Scientist: The target is an Imm53 family immunity protein from Paenibacillus: MKIDTVDNPGWSVEIDLTDTYLEDVPFESIEEERNEEDWFYCVVRDGVFHFAGGVTNLEEILDSFKTWASSLERS

The starting minibinder is: SSVSKEELEDAAESLTDIANDPDASEEEIEEAAENVEELADDMDPTNAFVKLTESLAEALIKAVKSGNKELVKALAKAIKDVIEDIPS

Computed backbone of the complex, before any changes:
């Protein structure tokens, strides 16, 4: 196998959460693997939110981020 | 000082319209995404949705350069949706 998991088949995004209220908030990582071609992950490490997946995973990944970020919002 | 949520929303709507226009060039799509990225960069850096918007715009530019039109459209829609959660 000459391609590893560093490059995903769809897209990957890294969000620097430093200076935000989420910087130190724990996130329960999500790693969904259905097969080698259908997988995604969401993890937070060192104040950076990492997520990757395919086009079809975009909405569920963003919904997870929104739910996490909104559950800790204080007015 | 800085960019309003409405200005960012207007830029994201323009990006979505351009991304879905079959006659739009890659340069037009990239410029629209760069505008969203620059506007988000001038907004509140402590807001996670502002940072997410900026990162998605960067990913959209990369998708344009790779020729992934389906991903471009999906990212444009995601940007609009994310901006709605930015507080006024």
């Amino acid at each position: 196998m000459k391609i590893d998991t560093v490059d995903n088949p769809g897209w990957s995004v890294e969000i620097d959460l430093t200076d935000t209220y989420l910087e130190d908030v724990p996130f329960e990582s999500i790693e969904e693997e259905r097969n080698e071609e259908d997988w995604f992950y969401c993890v937070v490490r060192d104040g950076v939110f990492h997520f990757a997946g395919g086009v079809t995973n975009l909405e569920e990944i963003l919904d997870s981020f929104k739910t996490w970020a909104s559950s800790l919002e204080r007015s | 000082s800085s960019v309003s949520k409405e200005e960012l929303e207007d830029a994201a709507e323009s990006l979505t319209d351009i991304a879905n226009d079959p006659d739009a060039s890659e340069e037009e799509i990239e410029e629209a995404a760069e505008n969203v990225e620059e506007l988000a960069d001038d907004m509140d850096p402590t807001n996670a949705f502002v940072k997410l918007t900026e990162s998605l715009a960067e990913a959209l530019i990369k998708a344009v350069k790779s020729g992934n039109k389906e991903l471009v459209k999906a990212l444009a829609k995601a940007i609009k949706d994310v901006i709605e959660d930015i507080p006024s």

All structures and outcomes here are computed predictions, untested by experiment.

What does p.Phe49Gln + p.Leu71Pro do to the binder in round one?

Colleague: It ranks worse, so the starting design remains the incumbent. Binder Phe49 rests against target Phe65, Lys66 and Ala69, while glutamine only grazes Ala69. Proline loosens the contact with target Trp11 and Val55 and may strain the binder's fourth helix.

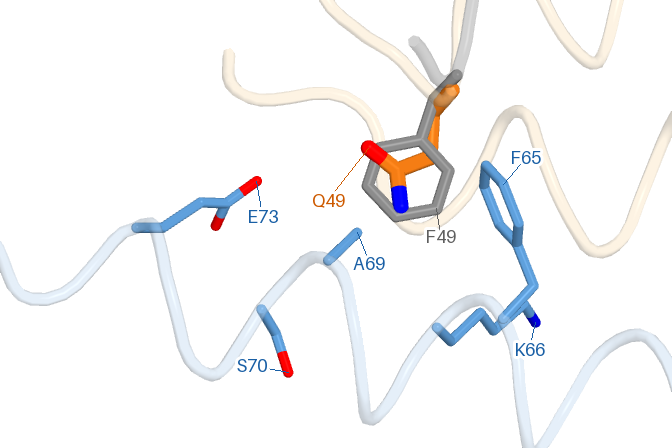
Here p.Phe49Gln appears with the old side chain gray, the new orange, and target Phe65, Lys66 and Ala69 blue. Throughout, dashed lines are the polar contacts of just the one model drawn; the text goes by what most predictions agree on, which may be fewer bonds.

Scientist: What about p.Leu75Phe + p.Ala78Gly?

Colleague: That ranks better and becomes the incumbent. Phenylalanine keeps leucine's contact with target Leu58 and adds Trp11 and Val13. Glycine gives up target Leu58, perhaps making room for the ring, though their effects can't be separated.

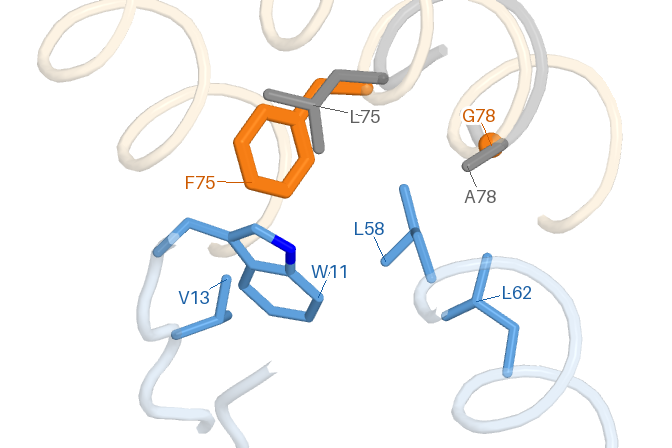
The pair p.Leu75Phe + p.Ala78Gly with target Trp11, Val13, Leu58 and Leu62.

Scientist: And p.Phe49Met + p.Leu52Lys + p.Leu56Ala + p.Ala59Leu?

Colleague: A large predicted loss. The binder can no longer be placed reliably. Its third helix had covered hydrophobic target Ile15, Leu62 and Phe65, where a charged lysine is plausibly unwelcome.

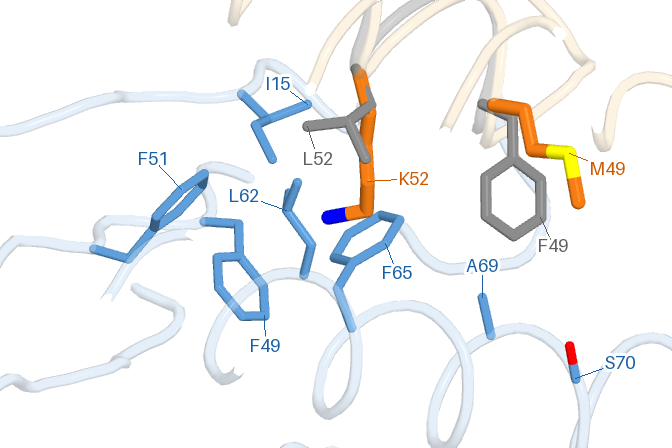
Overlaid on the earlier pose, p.Phe49Met + p.Leu52Lys with target Ile15, Leu62 and Phe65.

Scientist: How does p.Phe49Met + p.Leu56Tyr + p.Asp85Gly fare?

Colleague: It ranks far worse. Methionine loses target Phe65 and Ala69, and glycine removes the salt bridge to target Lys66. Tyrosine adds target Phe51, apparently without compensating.

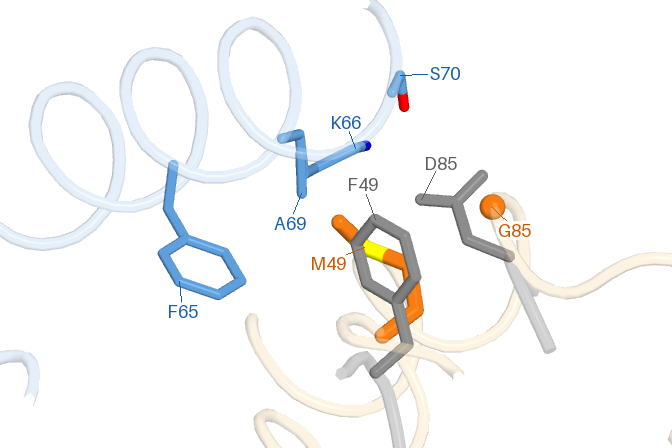
The pair p.Phe49Met + p.Asp85Gly with target Phe65, Lys66 and Ala69.

Scientist: Round five is p.Thr46Ile + p.Leu52Ile + p.Ser55Val.

Colleague: That is predicted to be harmful. Binder loop position 46 leaves target Asp19, and position 52 trades target Leu62 for Phe51. Valine meets target Ile15 but lacks the hydroxyl for serine's hydrogen bond to the target's Glu14 backbone.

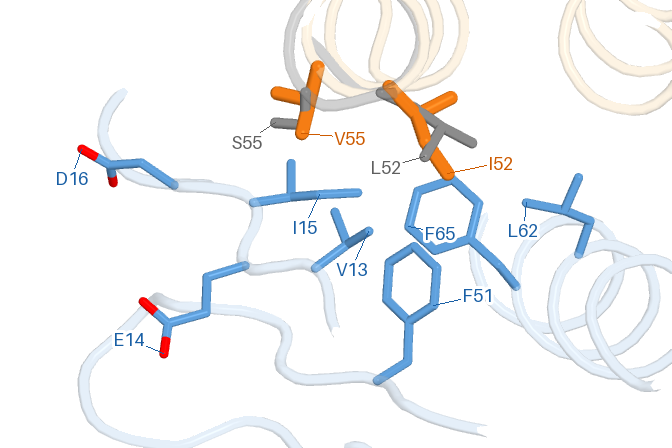
The pair p.Leu52Ile + p.Ser55Val with target Glu14, Ile15 and Phe51.

Scientist: What happens with p.Ala48Pro?

Colleague: It is predicted to bind more tightly and is carried forward. Proline retains alanine's contacts with target Leu22 and Phe65 while adding Thr20 and Tyr21. Near the start of the third helix, its ring can probably add surface without breaking the helical hydrogen bonding.

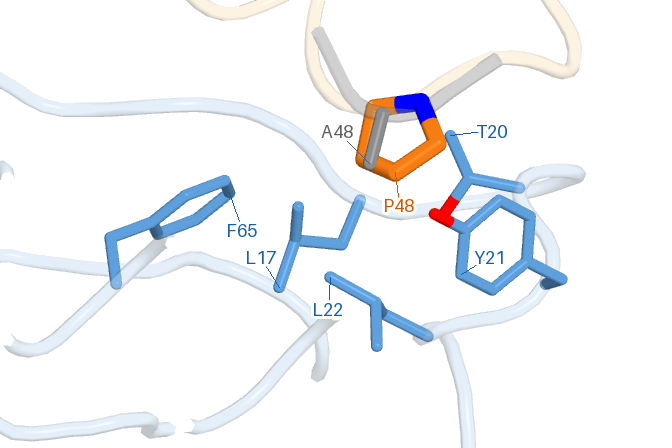
A view of p.Ala48Pro with target Thr20, Tyr21, Leu22 and Phe65.

Scientist: And p.Leu52Ile alone?

Colleague: It is predicted to be harmless, but no better, so the incumbent stays. Isoleucine keeps target Ile15 and Phe65 and loses Phe51 and Leu62, suggesting this position can spare those contacts.

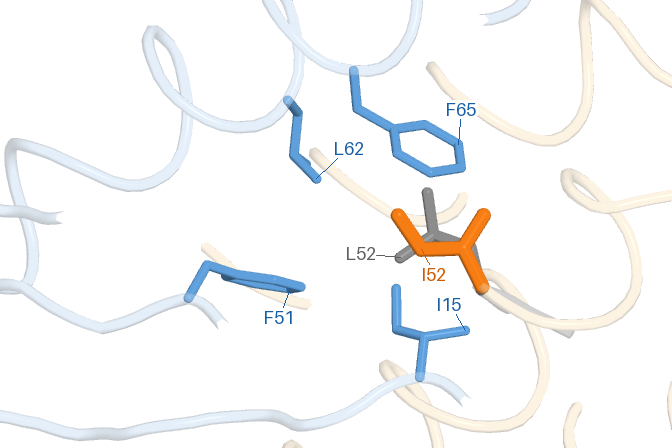
A view of p.Leu52Ile with target Ile15, Phe51, Leu62 and Phe65.

Scientist: Round eight brings p.Pro48Met + p.Leu71Val + p.Val82Ile + p.Asp85Asn.

Colleague: The combination ranks worse. Methionine swaps target Tyr21 for Leu17, and neutral asparagine loses the salt bridge to target Lys66, although binder Asp81 forms one instead. Valine keeps leucine's partners and isoleucine adds target Lys66, leaving no clear culprit.

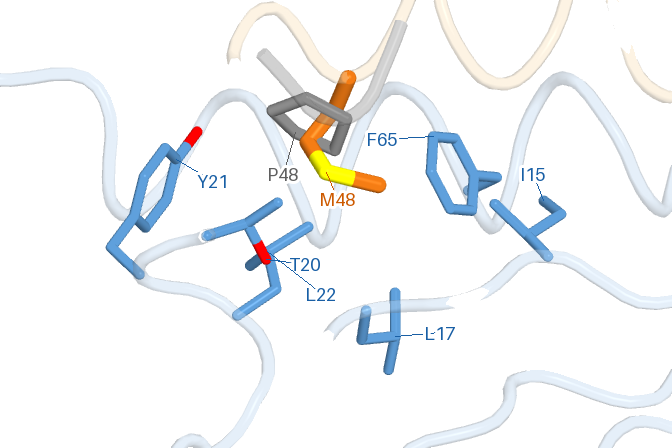
A view of p.Pro48Met with target Leu17, Thr20 and Tyr21.

Scientist: What of p.Lys51Ala + p.Glu70Asp + p.Leu71Phe + p.Phe75Tyr?

Colleague: It ranks about level and isn't adopted. Alanine drops hydrogen bonds to the target backbone at Asp16 and Thr18, and tyrosine loses target Trp11 and Leu58. Binder Phe71 adds target Gly54, which may compensate, but the contacts don't readily explain the tie.

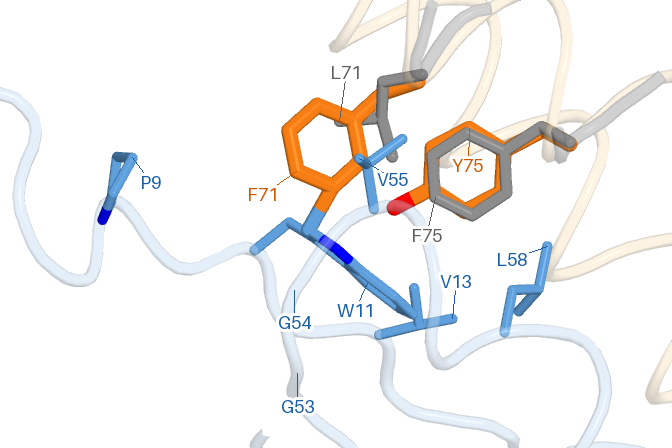
The pair p.Leu71Phe + p.Phe75Tyr with target Trp11, Val13, Gly54 and Val55.

Scientist: Next is p.Pro48Leu + p.Leu52Ile + p.Gly78Thr + p.Asp85Gln.

Colleague: This is predicted to bind much more weakly. Leucine misses proline's contacts with target Thr20 and Tyr21, and glutamine forfeits the salt bridge to target Lys66. Threonine reaches target Leu58 and Leu62, possibly crowding a close approach.

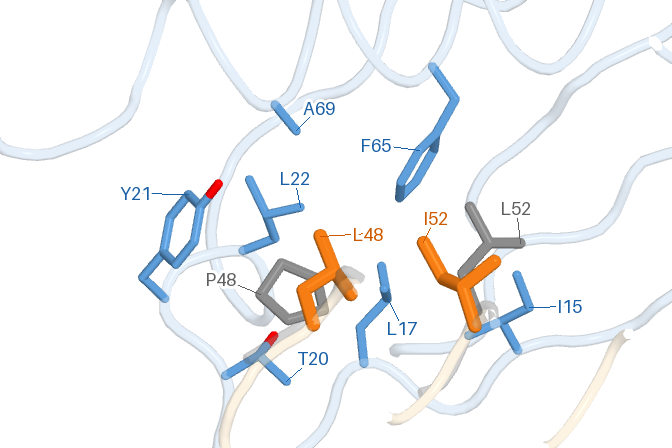
The pair p.Pro48Leu + p.Leu52Ile with target Ile15, Tyr21, Leu22 and Phe65.

Scientist: And p.Pro48Asn + p.Lys51Ala + p.Leu71Phe + p.Asp81Glu?

Colleague: Another large predicted loss. Asparagine hydrogen-bonds to target Thr20 but loses Tyr21, and glutamate brings negative charge near target Glu59. The other two substitutions appeared in the round-nine tie, so suspicion leans toward the missing proline and charge repulsion.

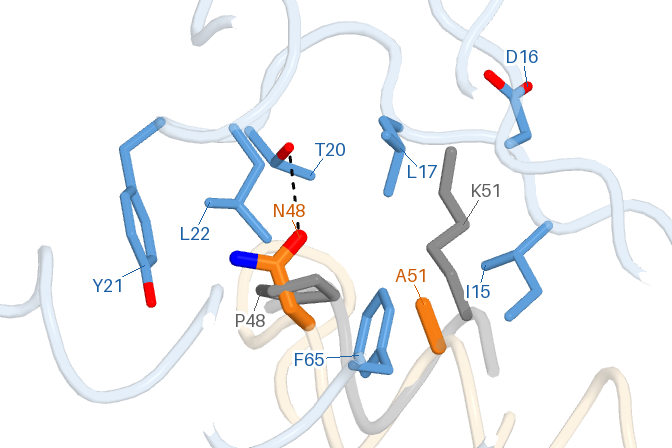
The pair p.Pro48Asn + p.Lys51Ala with target Asp16, Thr20 and Tyr21.

Scientist: Round twelve is p.Leu52Ala + p.Ala74Glu + p.Asp81Ser + p.Asp85Phe.

Colleague: Together they are predicted to be helpful, and all enter the incumbent. Alanine still reaches target Ile15 and Phe65, while glutamate stays peripheral. Serine hydrogen-bonds to target Lys66, and phenylalanine lies against that lysine without aspartate's salt bridge. Nonpolar packing may suit its long side chain, but several contacts disappear, including binder Lys51's hydrogen bonds, so the cause is uncertain.

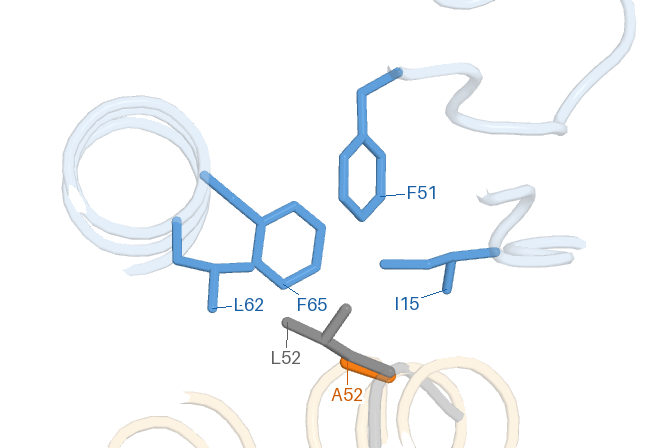
A view of p.Leu52Ala with target Ile15, Phe51, Leu62 and Phe65.

Scientist: How about p.Glu74Ala + p.Phe85Lys?

Colleague: The ranking hardly moves, and the incumbent stands. Either residue at binder position 74 only brushes target Val55 and Leu58. Lysine keeps the contact with target Lys66 despite their like charges, so the ring seems dispensable.

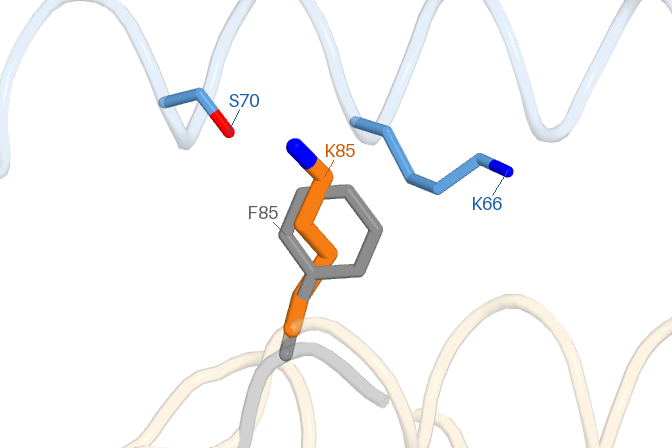
A view of p.Phe85Lys with target Lys66 and Ser70.

Scientist: What comes of p.Ser2Asn + p.Asn47Asp + p.Ala59Gly?

Colleague: A predicted gain, making a new incumbent. The contacts don't explain it: before and after, binder position 2 has no stable partner, 47 skims target Thr20, and 59 skims target Val13. Binder Leu71 gains target Val55, but it also did in the preceding tie.

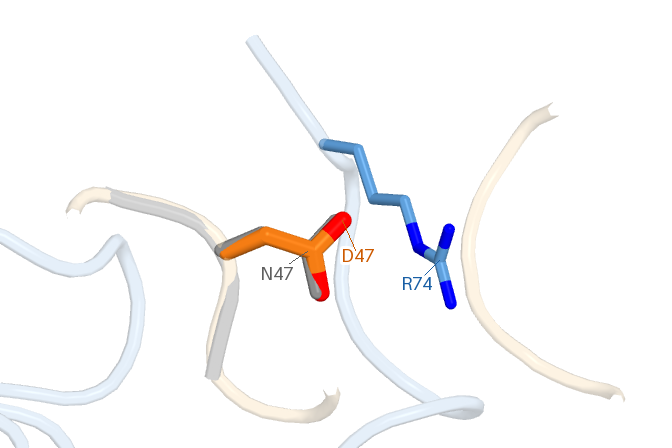
A view of p.Asn47Asp with target Arg74.

Scientist: And p.Phe49Tyr + p.Ala52Val + p.Leu71Lys?

Colleague: That is predicted to be very harmful. Tyrosine loses target Lys66, while valine keeps alanine's partners. Lysine hydrogen-bonds to the target's Gly10 backbone, but placing its charge beside hydrophobic Trp11 and Val55 may be costly.

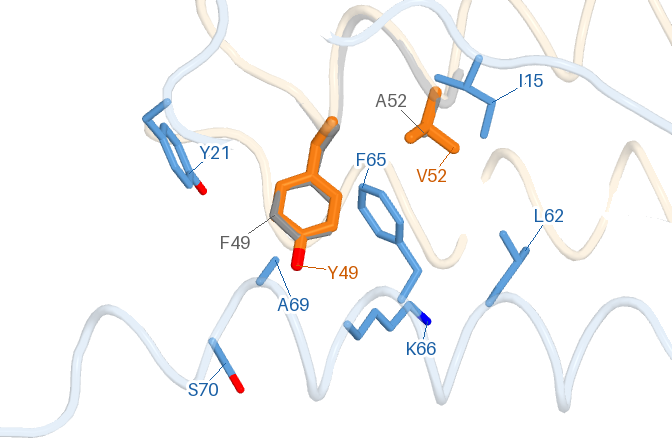
The pair p.Phe49Tyr + p.Ala52Val with target Ile15, Phe65, Lys66 and Ala69.

Scientist: Round sixteen is p.Leu56Trp + p.Ser81Trp.

Colleague: It ranks far worse. Both tryptophans touch more residues, but binder position 56 loses target Phe51, position 81 loses its hydrogen bond to target Lys66, and binder Phe75 loses target Trp11. Their bulk may disturb the existing fit.

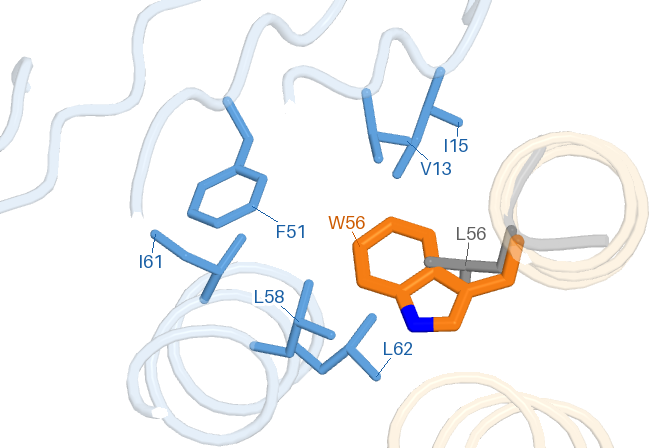
A view of p.Leu56Trp with target Val13, Ile15, Phe51, Leu58 and Leu62.

Scientist: What about p.Ser55Gly + p.Leu71Ile + p.Gly78Met?

Colleague: Weaker binding is predicted. Glycine removes the hydrogen bond to target Glu14, while isoleucine preserves leucine's contacts. Methionine reaches target Leu58, Glu59 and Leu62, but binder Val82 loses target Leu62, again suggesting crowding.

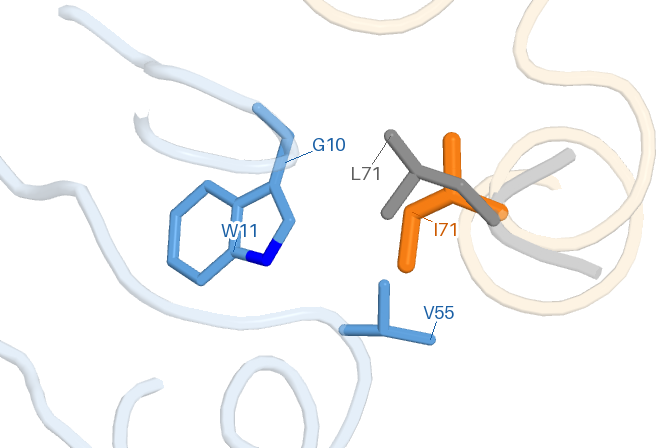
A view of p.Leu71Ile with target Gly10, Trp11 and Val55.

Scientist: And p.Lys51Arg + p.Leu56Gly + p.Glu74Phe + p.Phe75Trp?

Colleague: It ranks worse. Arginine hydrogen-bonds to the target backbone at Asp16 and Thr18, and phenylalanine meets target Val55 and Thr56. However, glycine abandons target Phe51 and Leu62, and tryptophan trades target Trp11 for Phe51. Those hydrophobic losses may outweigh the additions.

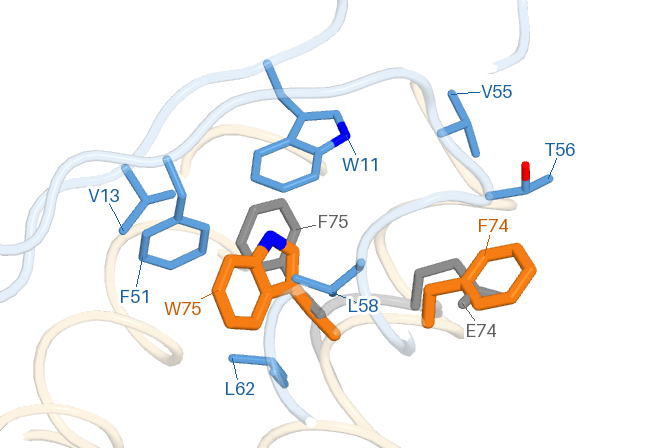
The pair p.Glu74Phe + p.Phe75Trp with target Trp11, Phe51, Val55 and Thr56.

Scientist: Which design is best overall?

Colleague: The incumbent from round fourteen, which ranks far better than the start and has a confidently predicted interface. It carries p.Ser2Asn + p.Asn47Asp + p.Ala48Pro + p.Leu52Ala + p.Ala59Gly + p.Ala74Glu + p.Leu75Phe + p.Ala78Gly + p.Asp81Ser + p.Asp85Phe.

Its sequence is: SNVSKEELEDAAESLTDIANDPDASEEEIEEAAENVEELADDMDPTDPFVKATESLAEGLIKAVKSGNKELVKEFAKGIKSVIEFIPS

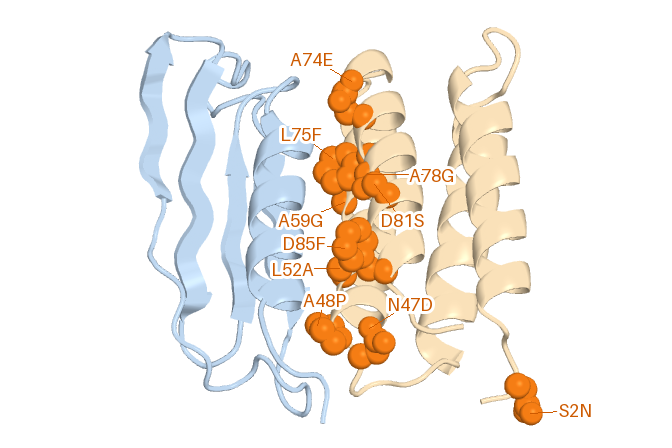
The final complex, with the target pale blue, the binder pale orange, and side chains changed from the start as orange spheres.

Scientist: So what does this target want from a binder?

Colleague: The predictions favor a fitted hydrophobic face on the binder's third and fourth helices. Proline at 48, against target Thr20, Tyr21 and Leu22, is the only gain isolated to one substitution. Combined changes suggest phenylalanine at 49 for target Phe65, Lys66 and Ala69, leucine at 56 for target Phe51 and Leu62, a nonpolar residue such as leucine at 71 for target Trp11 and Val55, and phenylalanine at 75 for target Trp11, Val13 and Leu58.

Small residues fit elsewhere on the binder: alanine suffices at 52, glycine suits 78, and serines at 55 and 81 hydrogen-bond to target Glu14 and Lys66. Binder position 85 can meet that lysine with phenylalanine or lysine.

With blame shared among substitutions, the predictions disfavor replacing binder Pro48, Phe49, Ser55 or Leu56, putting lysine at 52 or 71 or proline at 71, and adding bulk at 78 or 81.